Mutating a minibinder against a DUF411 domain-containing protein

The target is a DUF411 domain-containing protein from Alphaproteobacteria.

Target sequence: MLITRRTFAIGALSLAGANMLWPAQAQDASPIVSIKKDPWCGCCTGWARHLEQAGFTVDVEEIEEMEAVKDKLGVPTELRSCHTATIDRYVIEGHVPAEAIVALLDQSPQISGLAVAGMPIGSPGMGGPAGSDLDPYDVMAFDGSGEFVFMRFVGNQHV

Starting binder sequence: MKDLIKLLKRVKWVYEKYPENDPKFATMLYDYFSDFFRRVANEKDFLKAKKEMHKIMREYKKKINKEEFLIKMLKVVIKVLKQ

Co-folded model of the target and the binder:
């Protein structure tokens, strides 16, 4: 009995094409970080520079009543810091390292945003003498239902 | 008490580091006092402290020197801690 119909060449396979939709032409759209800060805050400038060095485009607006901004954007009181930013659909509160923002955008979770409470020594944009005791700090994720630790840092080092 | 000690160490460092004509003297201290008040005050007292600090920032270099600036900022600390 002949089984010659098996000679079909398996062409097939456009799977290689499926793994790419990274057309080079799409690379001009850098996400913009929109920062609102107290006019007198000096450390927010250092944070903005940190983000620029990591490849983000930054826009800065000075606001005297920052607590109203934080209320409107739903920043939990216990997570608040000196400045508040937005990128894409996310709120970024305080001295969040660029590495954490990159991870956030890569994972694209259904949360409201990230926060670093206060002004931890060694967080990005918090100047101080070399050799200062660095504060361990959490990058907290938050949404309307709760808060959880997204990443942990000491200085610039993810731990 | 731990927050106050942390603030005073930061204040000492800024005071020693930056001369009077460096704008970073006032803005660095503003940042550290703001952080302190956010950590230790309730919302109402925090907002009052921020308004007081804004007035002190506007006075600096027009009407008061480095020492008077620091004294005024520390008076805000005393006011908050007495509550």
């Amino acid at each position: 009995m002949l089984i010659t119909r098996r000679t079909f060449a398996i062409g097939a396979l456009s799977l290689a094409g499926a793994n790419m939709l990274w057309p080079a032409q799409a690379q001009d759209a850098s996400p913009i970080v929109s920062i609102k800060k107290d006019p007198w805050c000096g450390c927010c400038t250092g944070w903005a520079r940190h983000l620029e060095q990591a490849g983000f485009t930054v826009d800065v607006e000075e606001i005297e009543e920052m607590e109203a901004v934080k209320d409107k954007l739903g920043v939990p009181t216990e997570l608040r810091s000196c400045h508040t930013a937005t990128i894409d659909r996310y709120v970024i509160e305080g001295h969040v390292p660029a590495e954490a923002i990159v991870a956030l955008l890569d994972q694209s979770p259904q949360i409201s945003g990230l926060a670093v409470a206060g002004m931890p020594i060694g967080s990005p944009g918090m100047g101080g003498p070399a050799g200062s005791d660095l504060d361990p700090y959490d990058v907290m994720a938050f949404d309307g239902s709760g808060e959880f630790v997204f990443m942990r840092f000491v200085g610039n080092q993810h731990v | 008490m731990k927050d106050l000690i942390k603030l005073l160490k930061r204040v000492k460092w800024v005071y020693e580091k930056y001369p009077e004509n460096d704008p970073k003297f006032a803005t660095m201290l503003y940042d550290y006092f703001s952080d302190f008040f956010r950590r230790v005050a309730n919302e109402k007292d925090f907002l009052k402290a921020k308004k007081e600090m804004h007035k002190i920032m506007r006075e600096y270099k027009k009407k008061i020197n480095k020492e008077e600036f620091l004294i005024k900022m520390l008076k805000v600390v005393i006011k908050v801690l007495k509550q």

All structures and effects described here are computed predictions, with no experimental measurement behind them.

The first variant changes the binder's W to Y at position 13, in helix 1, and R to K at position 58, in helix 3. Predicted affinity is essentially unchanged. The smaller ring still lies against target G128 and P129, and lysine, like arginine, rests on target W40. The starting design remains the reference.

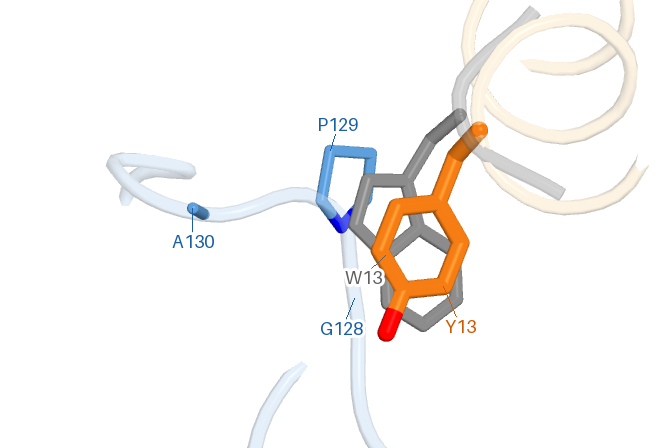
W to Y at position 13 beside target G128, P129 and A130, with the old side chain gray, the new one orange and target residues blue. Each close-up shows one of several predicted models, with close polar atoms joined by dashes; the description keeps to bonds found in a majority of the models.

In helix 3, E to D at position 43 and L to K at position 47 leave predicted affinity about level. Neither acid at 43 makes a steady contact, and lysine only grazes target E67, so leucine's packing there seems dispensable. Neither mutation is kept.

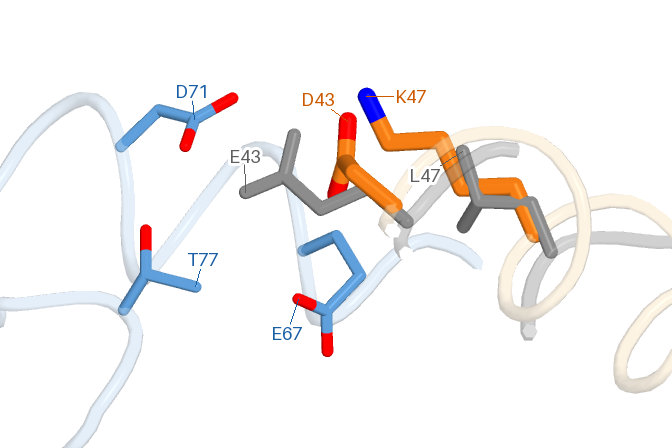
L to K at position 47 and E to D at position 43, near target E67, D71 and T77.

With R to K at position 38, K to L at position 50 and R to M at position 58, predicted affinity decreases sharply. The binder's R38, in helix 2, pairs with target E67 and hydrogen-bonds to the backbone of target S81; lysine loses both, reaching the target's T77 backbone instead. Leucine forfeits a salt bridge from helix 3 to target D38, while methionine still meets target W40. The lost charge pairs are the likely cost.

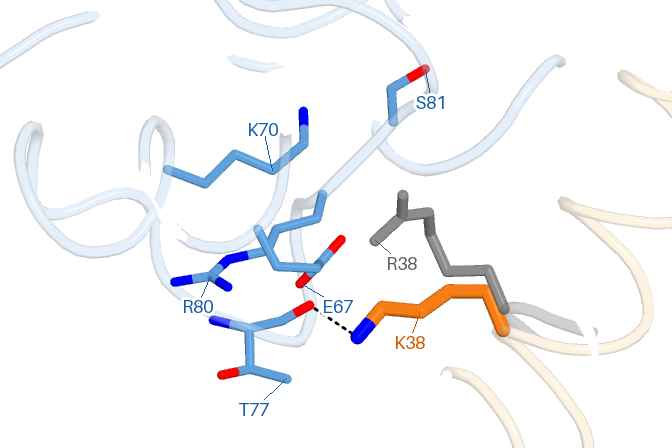
R to K at position 38, with target E67, K70, T77, R80 and S81.

Next come Y to D at position 30, D to H at position 31 and H to S at position 54. Predicted affinity decreases steeply. In the reference, binder Y30 and H54 both engage target D38 and W40, and binder D31 hydrogen-bonds to the backbone of target G42 and C43. The variant cannot be placed reliably, so its contacts are unknown.

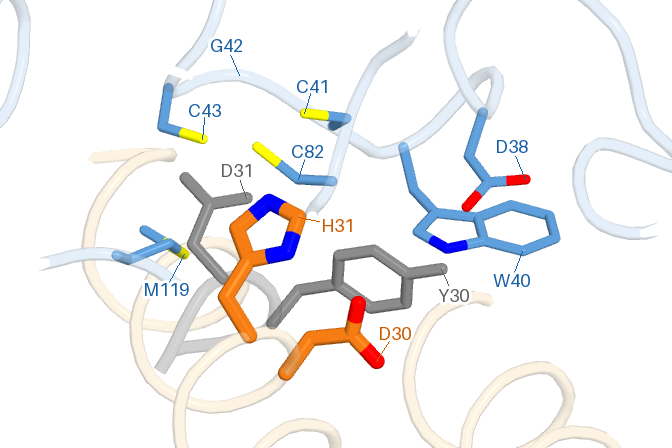
D to H at position 31 and Y to D at position 30, near target D38, W40 and C43.

Pairing W to Y at position 13 with T to Y at position 27 makes little difference to predicted affinity. Binder Y13 keeps touching target P129, and Y27, in helix 2, lies against target W40 and G42, which threonine only brushes. The added contact brings no evident gain, and the reference stands.

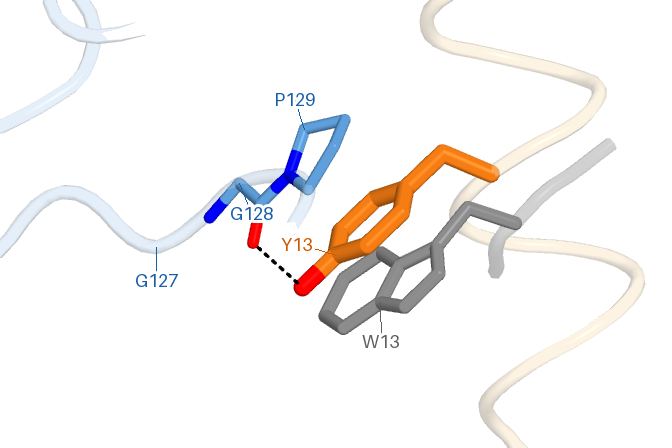
W to Y at position 13, beside target G127, G128 and P129.

Three helix 2 mutations, D to S at position 31, D to N at position 35 and R to N at position 38, decrease predicted affinity. Serine preserves the hydrogen bonds to target G42 and C43, and binder N35 still meets target M119. Suspicion falls on binder N38, which is short, neutral and no longer reaches target E67 or S81.

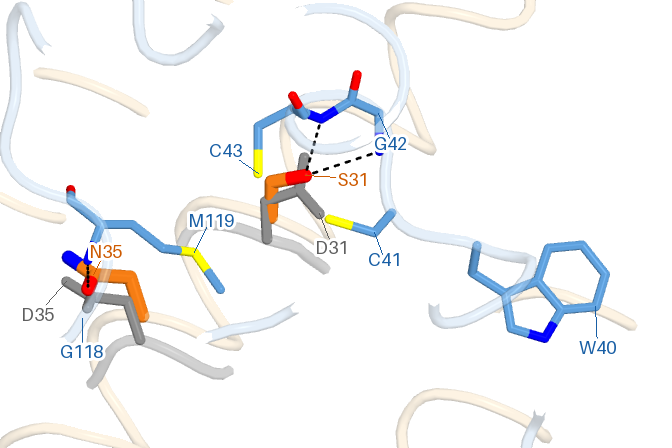
D to S at position 31 and D to N at position 35, near target G42, C43 and M119.

Combining M to Q at position 28, K to Q at position 50 and H to F at position 54 gives a large decrease in predicted affinity. Binder M28 hardly touches the target, whereas K50 and H54 are both polar partners of target D38. Removing them may leave that carboxylate unsatisfied, though the modelled complex is too uncertain to tell.

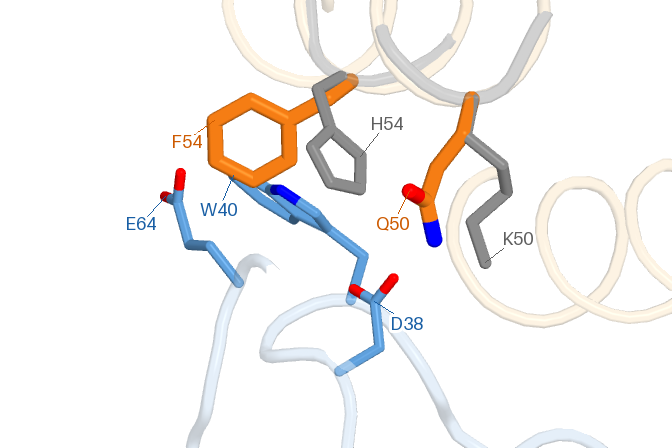
H to F at position 54 and K to Q at position 50, overlaid on the reference pose with target D38, W40 and E64.

For Y to I at position 30, D to E at position 35 and F to W at position 46, predicted affinity also decreases greatly. Isoleucine cannot hydrogen-bond to target D38, tryptophan loses phenylalanine's contact with target E67, and glutamate touches target G118 as well as M119. The binder shifts and its R38 leaves target R80 and S81, so blame is hard to assign.

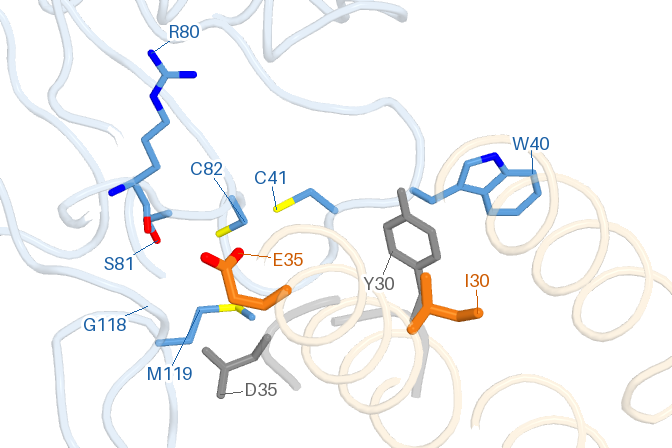
D to E at position 35 and Y to I at position 30, near target W40, G118 and M119.

In helix 1, K to M at position 6 and R to Q at position 10 hold predicted affinity roughly steady. A salt bridge to target D135 and a hydrogen bond to the target's M119 backbone disappear, suggesting that they contribute little here. The starting design is still the reference.

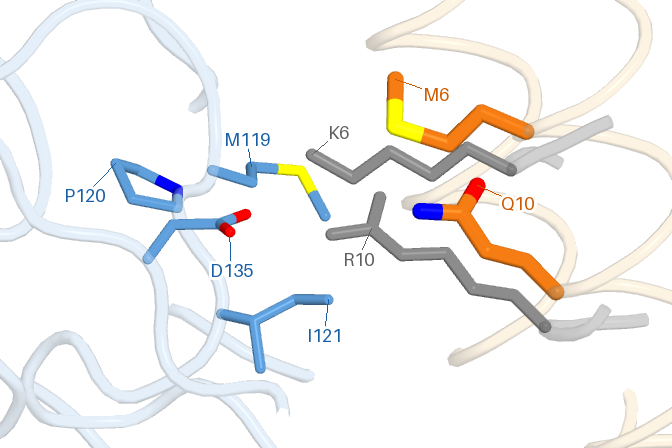
R to Q at position 10 and K to M at position 6, near target M119, I121 and D135.

With F to N at position 46 and H to Y at position 54, predicted affinity decreases. Binder positions 46 and 47 both lose their packing against target E67. Tyrosine touches target W40 and E64 but lacks histidine's hydrogen bond to target D38 in this model. Either mutation could be responsible.

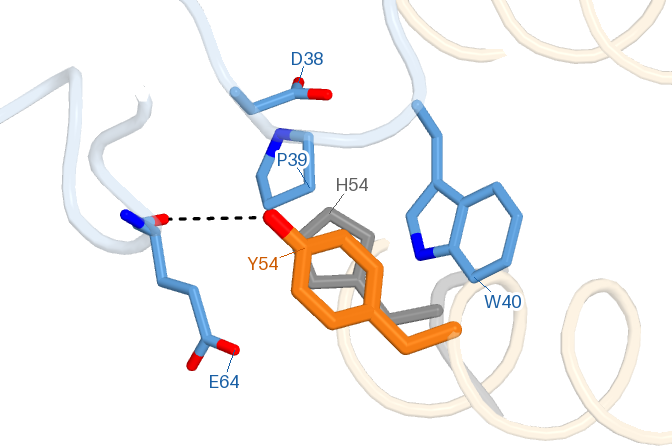
H to Y at position 54, with target D38, P39, W40 and E64.

Changing K to R at position 6, R to A at position 38 and E to W at position 43 decreases predicted affinity markedly. Binder R6 retains the bridge to target D135, and tryptophan merely skims target E67 and R80. Alanine loses all the contacts of binder R38, the most plausible cause.

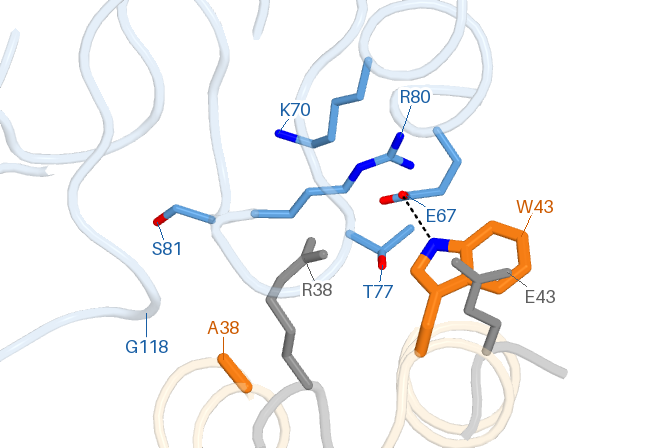
R to A at position 38 and E to W at position 43, near target E67, R80 and S81.

The next variant has D to P at position 31 and H to Y at position 54. Predicted affinity increases, and this becomes the reference. Proline gives up aspartate's hydrogen bonds but still sits against target C41, C43 and M119, whose sulfur-containing side chains may prefer a nonpolar neighbor. Binder T27 gains a backbone hydrogen bond to target G42, and binder M28 meets target C43. This time Y54 hydrogen-bonds to target D38 while touching target W40 and E64, so its value may depend on the accompanying mutation.

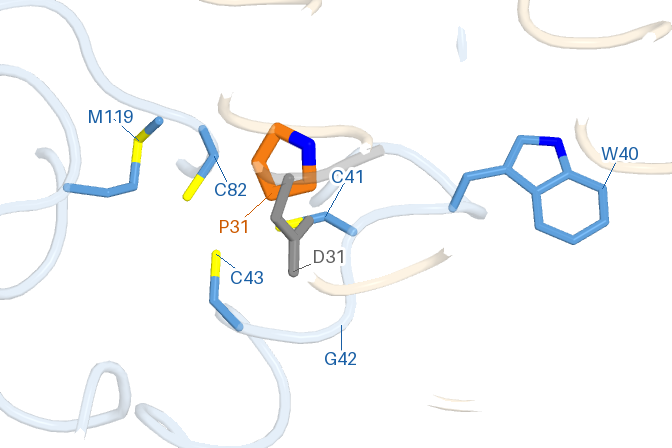
D to P at position 31, near target C41, G42, C43 and M119.

On this background, R to K at position 10, K to L at position 17 and M to Q at position 57 leave predicted affinity much the same. Lysine preserves the contacts that binder R10 now makes with target I121 and D135. Leucine trades a hydrogen bond to target G127 for packing against target G128 and P129, and glutamine still meets target W40. None is carried forward.

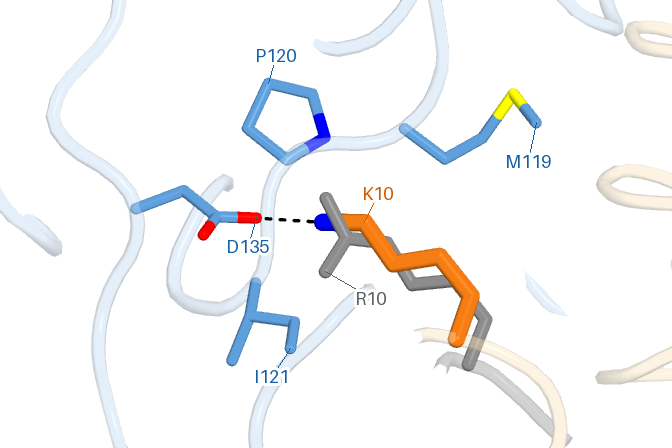
R to K at position 10, near target I121 and D135.

Introducing R to E at position 10 and K to V at position 50 decreases predicted affinity. Both positions lose steady contact, including their salt bridges to target D135 and D38, respectively. Since glutamine is tolerated at 10 in the starting design, losing binder K50 may matter more, although glutamate could also repel target D135.

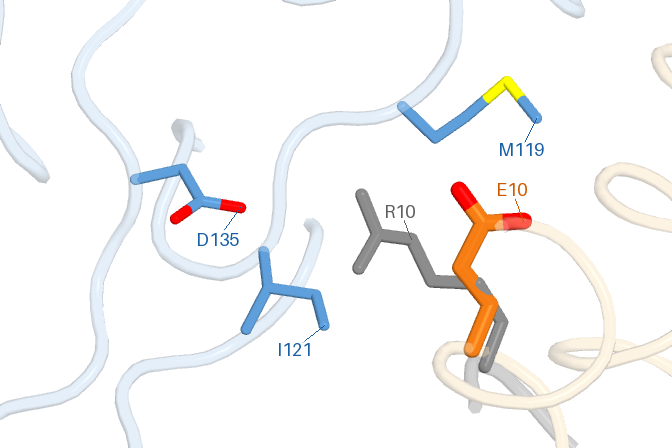
R to E at position 10, with target M119, I121 and D135.

When W to Y at position 13 joins T to S at position 27 and P to D at position 31, predicted affinity decreases. Aspartate recovers its hydrogen bonds, but position 27 loses its backbone bond to target G42, binder M28 leaves target C43, and tyrosine misses target I121 and M126. Close packing seems preferable here, though proline's share is not isolated.

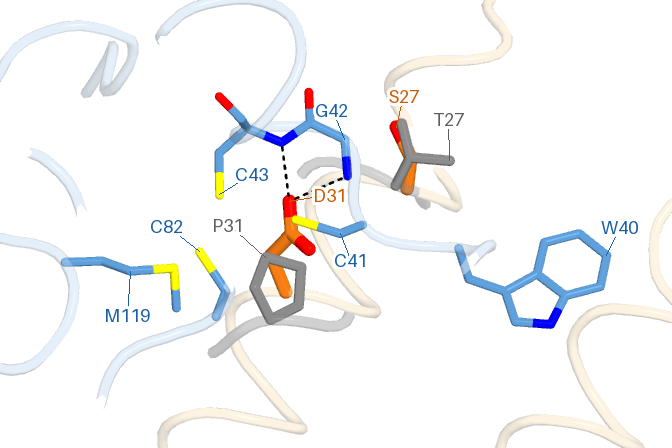
P to D at position 31 and T to S at position 27, near target W40, G42 and C43.

Together, Y to L at position 30, F to R at position 46 and K to R at position 50 decrease predicted affinity. Both arginines pair with target E65, while positions 30 and 50 let go of target D38. New salt bridges apparently cannot make up for abandoning that aspartate.

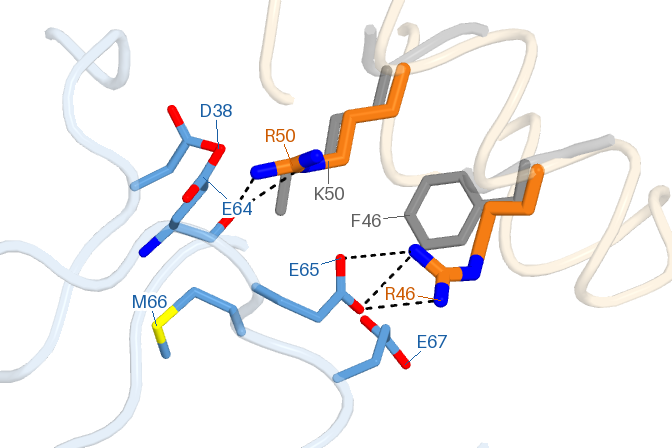
K to R at position 50 and F to R at position 46, near target D38, E64, E65 and E67.

With D to Y at position 3, E to R at position 43 and K to G at position 63, predicted affinity increases, and all three are kept. Position 3, in helix 1, and position 63, in a loop, make no steady target contact before or after. Arginine replaces an unengaged acid and pairs with target D71. That bridge is the likeliest explanation despite the nearby positive charge of target R80, but indirect effects of the other mutations remain possible.

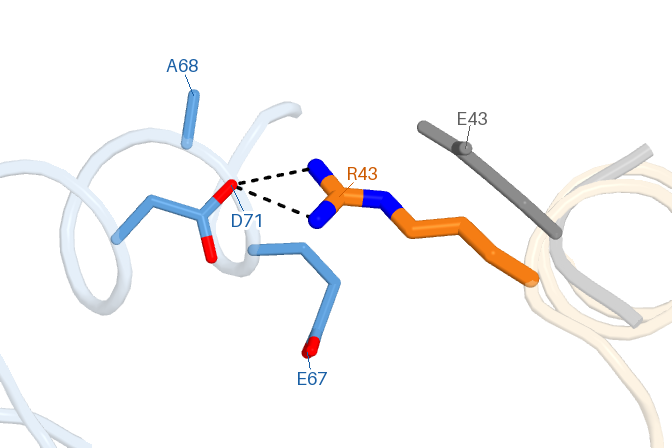
E to R at position 43, with target E67, A68 and D71.

This variant is the best overall, with predicted affinity far above the start. It carries Y3, P31, R43, Y54 and G63.

Final binder sequence: MKYLIKLLKRVKWVYEKYPENDPKFATMLYPYFSDFFRRVANRKDFLKAKKEMYKIMREYKKGINKEEFLIKMLKVVIKVLKQ

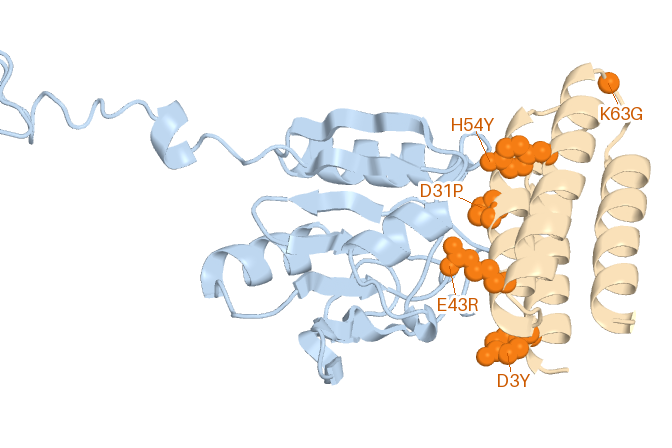
The final complex, with the target pale blue, the binder pale orange and side chains that differ from the start as orange spheres.

The predictions favor an interface carried by binder helices 2 and 3, although every preference is inferred from grouped mutations. Around target D38 and W40, they favor lysine at 50 and aromatic side chains that can hydrogen-bond, such as tyrosine, at 30 and 54. Facing target E67 and D71, they favor arginines at 38 and 43, with phenylalanine at 46. Against target C41, C43 and M119, a compact nonpolar proline at 31 appears to suit. Helix 1 and binder positions 47, 57 and 58 are more forgiving. The changes to avoid are replacing binder R38 or K50, even with another positive residue, and stripping target D38 of its polar partners.